# Minibinder mutants against a Lactobacillaceae surface protein

The target is the aggregation promoting factor-like surface protein from Lactobacillaceae, possibly a single domain of it.

Target sequence: MVTDVTSSLVSSNVTTAQASTKVSASQKKKIAKINAGLSKKQKKAKNWIAYHESRYNYRARNGHCYGRYQLLKSYLHGDYSPANQEKTANKYVKGRYGSWTKAKSFWQHHHWY

Starting binder sequence: QSVRDEMRREIRESFGVELSEEEFDRALREGLAMLAEAAREGGVSPEEQARQYRENPLEPRGFDAVLRQVRARR

Predicted starting complex, target first:
């Protein structure tokens, strides 16, 4: 990736964009296990939210929110790893909306989740 | 009660705005009502929702969005 002004939101976090594409093989394996129970439809909704919250960036920062799903940093309990972000996001969505498709619907109506 | 005060302080720090107690209370009530409706639609029990609220209060971005709606609706 080339650091460029044309990617305004991404360029403000551009140095972490290359770092986020370097998710370790160990983390990728953990993430696959964490999400294995989600149907294809739920994974699609989860990725939709990830795009709209951070453009998939595990290192995105926005005030008190962090990472791919823009959860409050306190929800991560000091573990900012991609796997913990995935696990924590699943718990958050299940507890508040029941499912990722319901969370997406909420986001589409209210522009937050 | 202590959760409420923490949220009020967090919002003030995050947005740099001084809120009246009434504006804060209205925004909080409306935000919680929105989440309660979403939880019911998703099949989340009221008990489970109450636990989730205590652990994961309304996000500052969500609160700001609700506050803007409350202020615009006079």
């Amino acid at each position: 990736m080339v650091t460029d002004v044309t990617s305004s939101l991404v360029s403000s976090n551009v140095t972490t964009a290359q770092a986020s594409t370097k998710v370790s093989a160990s983390q990728k394996k953990k993430i696959a296990k964490i999400n294995a129970g989600l149907s294809k439809k739920q994974k699609k909704a989860k990725n939709w939210i990830a795009y709209h919250e951070s453009r998939y960036n595990y290192r995105a920062r926005n005030g008190h929110c962090y990472g791919r799903y823009q959860l409050l940093k306190s929800y991560l309990h000091g573990d900012y790893s991609p796997a913990n972000q995935e696990k924590t996001a699943n718990k958050y969505v299940k507890g508040r909306y029941g499912s990722w498709t319901k969370a997406k619907s909420f986001w589409q109506h209210h522009h937050w989740y | 009660q202590s959760v409420r005060d923490e949220m009020r302080r967090e919002i003030r720090e995050s947005f740099g705005v001084e809120l009246s107690e009434e504006e804060f209370d209205r925004a909080l009530r409306e935000g919680l009502a929105m989440l309660a409706e979403a939880a019911r639609e998703g099949g989340v029990s009221p008990e489970e929702q109450a636990r989730q609220y205590r652990e994961n209060p309304l996000e500052p971005r969500g609160f700001d969005a609700v506050l803007r709606q409350v202020r615009a609706r006079r």

All structures here are predicted, and every binding outcome is computed from them rather than measured.

## 1. How does Q52R compare with the start?

This mutant ranks worse, so the starting design remains the incumbent. Gln52, in the binder's third helix, rests against the target's Gly95. With arginine there, the binder cannot be placed reliably. A longer, positive side chain may be unwelcome near the target's Lys94 and Arg96.

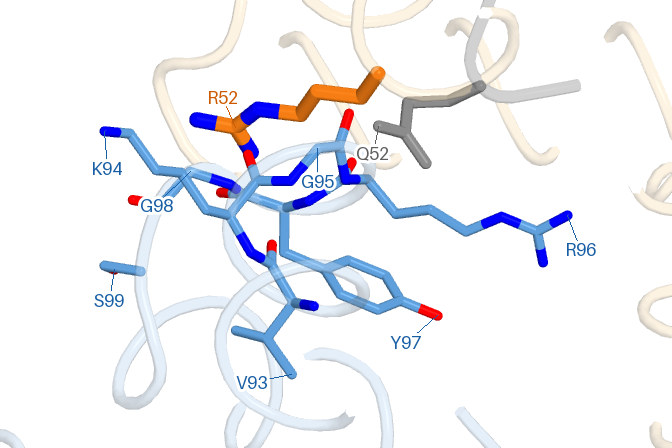
Q52R laid onto the earlier design's pose near target Lys94, Gly95 and Arg96, with the old side chain gray, the new one orange and target residues blue. In every panel, a dashed line is a polar contact in that particular model; a bond that most other predictions lack is treated as absent in the text.

## 2. What does A65L do?

A65L ranks far better and becomes the incumbent. Ala65, in the binder's fourth helix, only grazes the target's Trp112, whereas leucine packs against it, probably because the larger nonpolar side chain can cover the ring.

The pose also shifts. Binder Leu35 gains contact with target Arg96, and binder Phe63 with target His64 and Leu72. The binder's Asn56 and Pro57 lose their backbone hydrogen bonds to Arg96, and its Leu58 leaves Trp112.

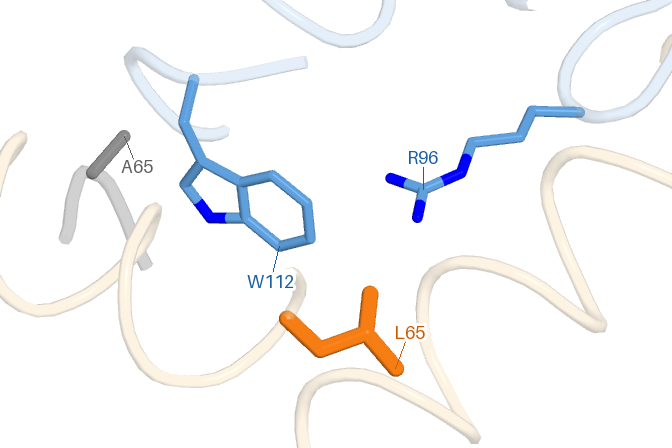
A65L beside target Arg96 and Trp112, with the old binder laid onto the new pose.

## 3. What happens with R71A?

The mutant underperforms by a wide margin in silico and is dropped. In the incumbent, Arg71 of helix 4 forms a salt bridge with the target's Glu53, hydrogen-bonds to its Gln70 and lies against its Cys65. The alanine mutant has no dependable pose, which suggests that a methyl group is too little to replace that long side chain.

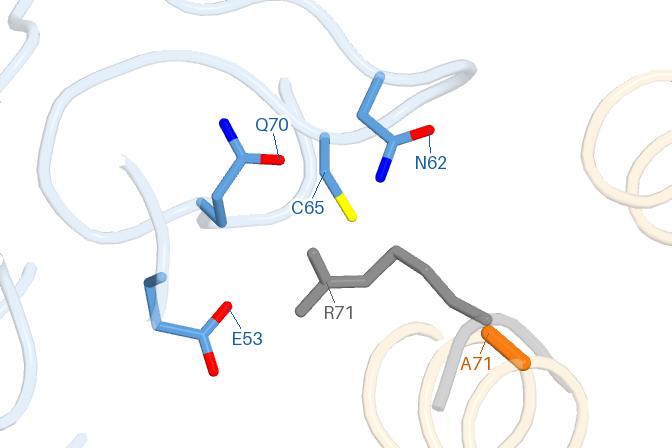
R71A laid onto the earlier design's pose, with target Glu53, Cys65 and Gln70.

## 4. How does F63H+R68L fare?

The pair ranks far worse, and the incumbent stays. Both mutations lie in helix 4. Phe63 sits against the target's His64 and Leu72, while the more polar histidine finds no lasting partner. Leu68 keeps arginine's packing on target Trp112 but cannot make its hydrogen bonds to target Tyr92 and the Gln70 backbone. Binder Val44 also loses touch with target Tyr97. Either mutation, or both, could be responsible.

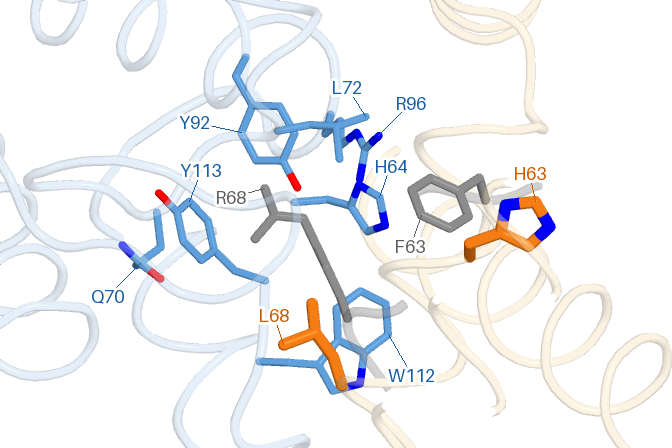
F63H+R68L among target His64, Gln70, Leu72, Tyr92 and Trp112.

## 5. Where does M34L+P60E rank?

It ranks better, and both mutations enter the incumbent. In helix 2, Leu34 retains methionine's contacts with the target's Phe106 and His110 but not Trp112, and neighboring binder Leu35 loses Phe106. In helix 4, Pro60 has no consistent contact, whereas Glu60 lies against target Leu72 and hydrogen-bonds to target Ser74. That bond is a plausible source of the gain, but neither mutation is tested alone.

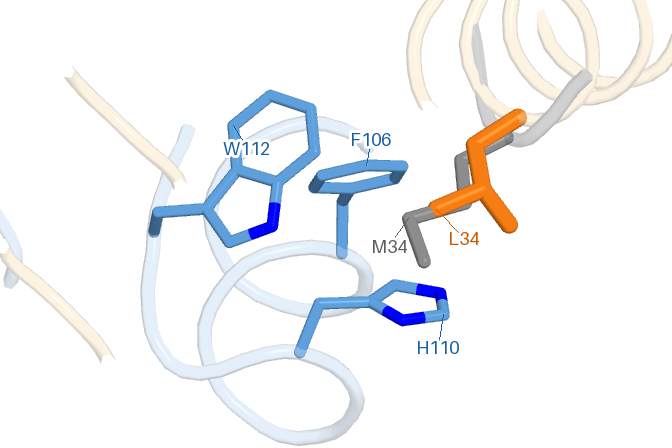
M34L with target Phe106, His110 and Trp112.

## 6. What is the effect of Q52D?

Q52D is predicted to destabilize the complex and is not kept. In the incumbent, Gln52 of helix 3 touches the target's Gly95 and hydrogen-bonds to the backbone of its Lys91. Aspartate trades both contacts for a salt bridge with target Arg96. Being shorter and unable to donate a hydrogen bond, it apparently gives up more than the charge pair returns.

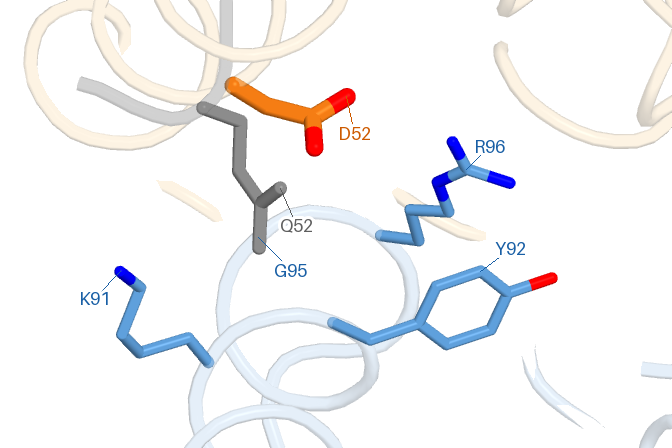
Q52D near target Lys91, Gly95 and Arg96.

## 7. What comes of V44L+F63M?

This mutant ranks far worse than the incumbent and is set aside. In the loop after helix 2, Val44 contacts the target's Gly95 and Tyr97; leucine keeps Gly95 but meets Gly98 instead of the tyrosine. In helix 4, Met63 merely brushes target Leu72, where phenylalanine packs against both Leu72 and His64. Both replacements are nonpolar, so shape seems to matter, though their effects cannot be separated.

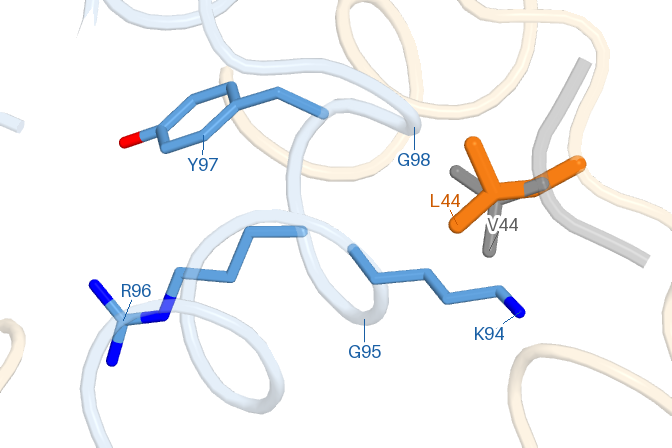
V44L beside target Gly95, Tyr97 and Gly98.

## 8. How does E41Q perform?

It ranks about the same, and the incumbent keeps Glu41. Glutamate and glutamine at this helix 2 position both make only glancing contact with the target's Lys102. The negative charge therefore seems to contribute little, despite the nearby lysine.

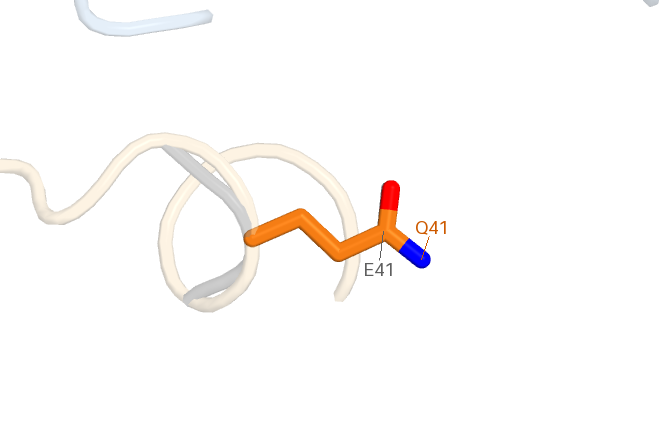
E41Q, with no target residue close enough to be drawn.

## 9. What does E55Q change?

The mutation is predicted to be harmless but brings no gain, so it is not adopted. Glu55, in helix 3, forms a salt bridge with the target's Lys91, while glutamine just skims that lysine and target His77. The bridge may be worth little, as is common when water competes for both charges.

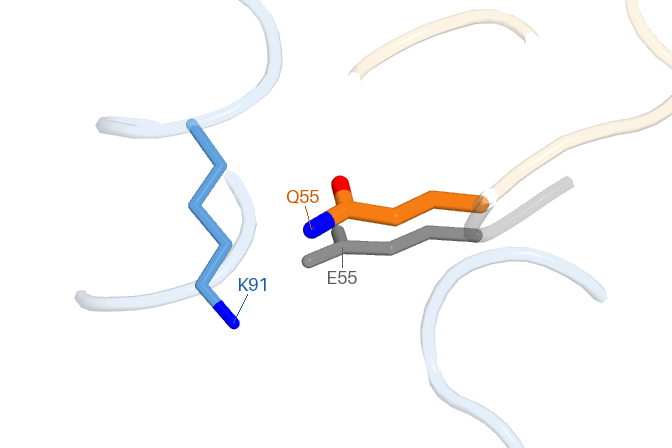
E55Q next to target Lys91.

## 10. How does R71L compare with the incumbent?

The two rank about level, and Arg71 stays. Leucine at this helix 4 position gives up the salt bridge to target Glu53 and the hydrogen bond to target Gln70, and scarcely reaches the target's Asn62. Elsewhere, binder Phe15 and Arg51 gain contacts with target Gly63 and Lys91 respectively, while binder Glu10 loses its packing on target His64.

Arginine's polar contacts thus look dispensable here. Leucine's bulk or the new contacts may explain why it does what alanine does not, although R71A is made on an earlier incumbent.

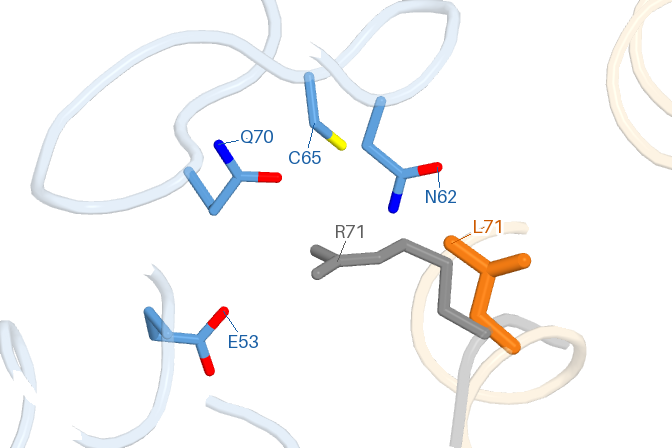
R71L with target Glu53, Asn62 and Gln70.

## 11. What happens with V44M+Q52E?

Together these mutations are predicted to be harmful, and neither is kept. Met44, in the loop, holds on to the target's Gly95 but exchanges Tyr97 for Gly98, as leucine does. Glu52, in helix 3, still touches Gly95 but lacks the amide that bonds to the backbone of target Lys91. Binder Leu35 also parts from target Trp112. Any of these losses could contribute.

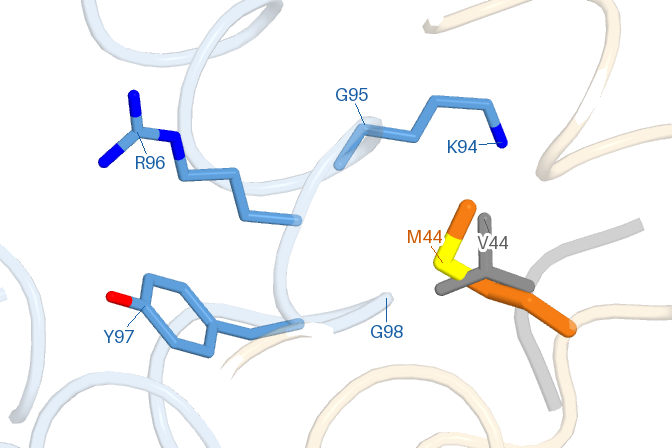
V44M near target Gly95, Tyr97 and Gly98.

## 12. Where does R74V rank?

R74V outperforms the incumbent in silico and takes its place. Position 74 is the binder's last residue, just beyond helix 4. Neither arginine nor valine makes a persistent contact with the target, so the contacts do not explain the gain.

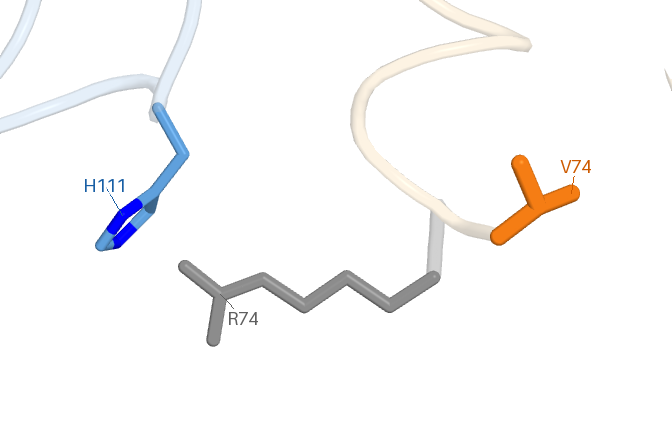
R74V with target His111.

## 13. What does D64I do?

It is predicted to destabilize the complex greatly, so Asp64 remains. This helix 4 aspartate lies against the target's Leu72 and Tyr75, hydrogen-bonds to that tyrosine and forms a salt bridge with target Arg96. Isoleucine preserves only the Leu72 contact.

Binder Glu48 also leaves target Lys94, and binder Glu60 and Arg71 lose their hydrogen bonds to target Ser74 and Gln70. The carboxylate probably helps hold the wider interface in register.

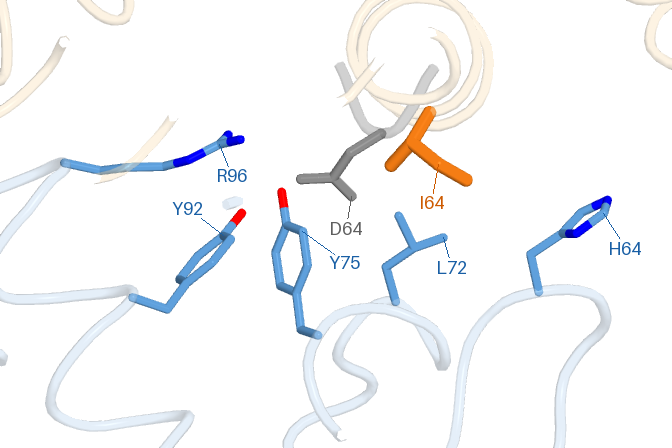
D64I among target Leu72, Tyr75 and Arg96.

## 14. How does E60R fare?

E60R ranks far worse and is discarded. Glu60, early in helix 4, hydrogen-bonds to the target's Ser74, while the arginine mutant yields no trustworthy pose. Reversing the charge and lengthening the side chain may both suit this lysine-rich target poorly, but there are no new contacts to confirm it.

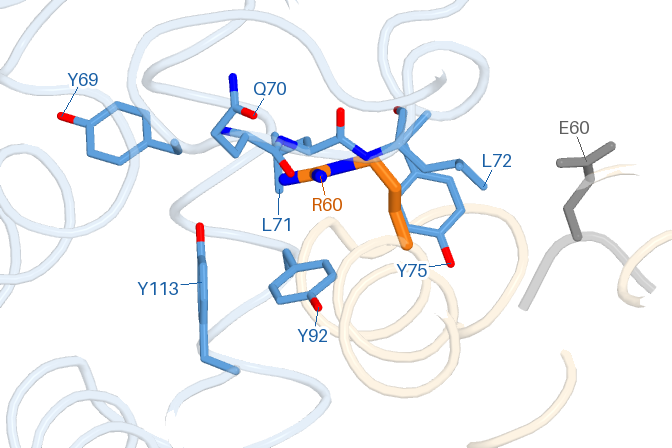
E60R laid onto the earlier design's pose, near target Gln70, Leu72 and Tyr75.

## 15. What is the effect of L35R+R68F?

The mutant underperforms in silico, leaving the incumbent in place. Leu35, in helix 2, nestles against the target's Arg96, Tyr97 and Trp112. Arginine there gains a hydrogen bond to target Tyr92 but loses Tyr97 and Trp112, and presses its charge against Arg96.

In helix 4, Phe68 contacts target Cys65, Leu72 and Trp112 but forfeits arginine's hydrogen bonds to target Tyr92 and the backbones of Gln70 and Tyr113. Binder Glu48, Asn56 and Asp64 also lose their respective links to target Lys94, His77 and Arg96. Swapping polar and nonpolar roles seems unfavorable, though each mutation's share is unknown.

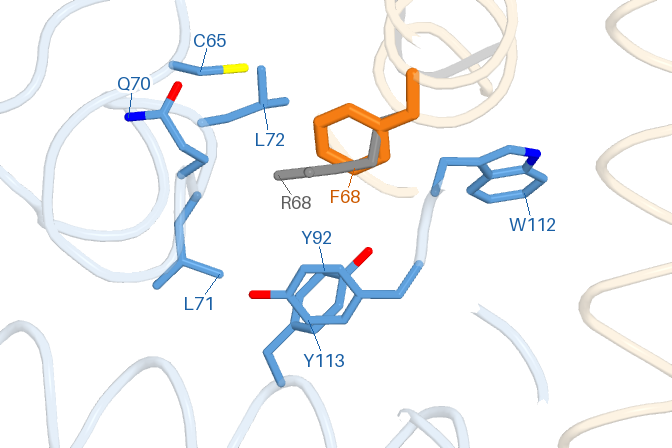
R68F with target Cys65, Gln70, Leu72, Tyr92, Trp112 and Tyr113.

## 16. How does E48F perform?

The ranking hardly moves, and Glu48 is retained. Both side chains at this helix 3 position lie against the target's Lys94. Phenylalanine also reaches target Gly95, whose backbone gains a hydrogen bond from binder Gln49. The added contacts bring no clear predicted benefit.

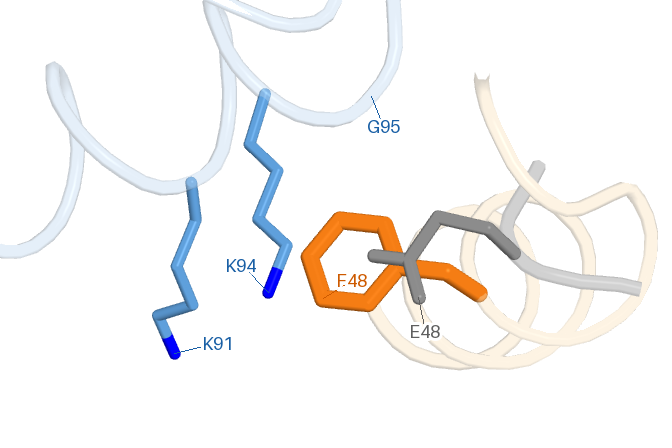
E48F beside target Lys91, Lys94 and Gly95.

## The best design and what the target favors

The last incumbent carries M34L+P60E+A65L+R74V. It ranks far better than the start, and its interface is predicted with confidence.

Final binder sequence: QSVRDEMRREIRESFGVELSEEEFDRALREGLALLAEAAREGGVSPEEQARQYRENPLEERGFDLVLRQVRARV

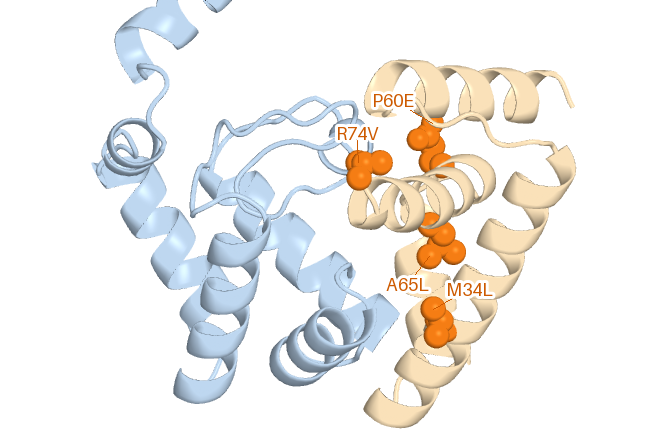
The whole final complex, with the target pale blue, the binder pale orange and side chains that differ from the start as orange spheres.

The predictions favor a binder whose fourth helix combines nonpolar packing with well-placed polar groups. Leu65 covers the target's Trp112, Asp64 engages its Tyr75 and Arg96, and Glu60 reaches its Ser74. Paired mutants also support Phe63 against target His64 and Leu72, and Arg68 as a hydrogen-bond donor to target Tyr92 and nearby backbone, despite the like charge of Arg96.

From helix 2 and the following loop, nonpolar Leu34, Leu35, Ala38 and Val44 cover a patch that includes the target's Tyr97, Phe106 and His110. In helix 3, neutral Gln52 is preferred to the charged residues tried. Valine is favored at position 74 without an evident contact. Positions 41, 48 and 55 tolerate the replacements tested, and position 71 accepts arginine or leucine.

The predictions disfavor alanine at binder positions 65 and 71, arginine at 52 or 60, aspartate at 52 and isoleucine at 64. With less certainty, because these mutations come in pairs, they also argue against enlarging Val44, putting arginine at 35, or replacing Phe63 or Arg68.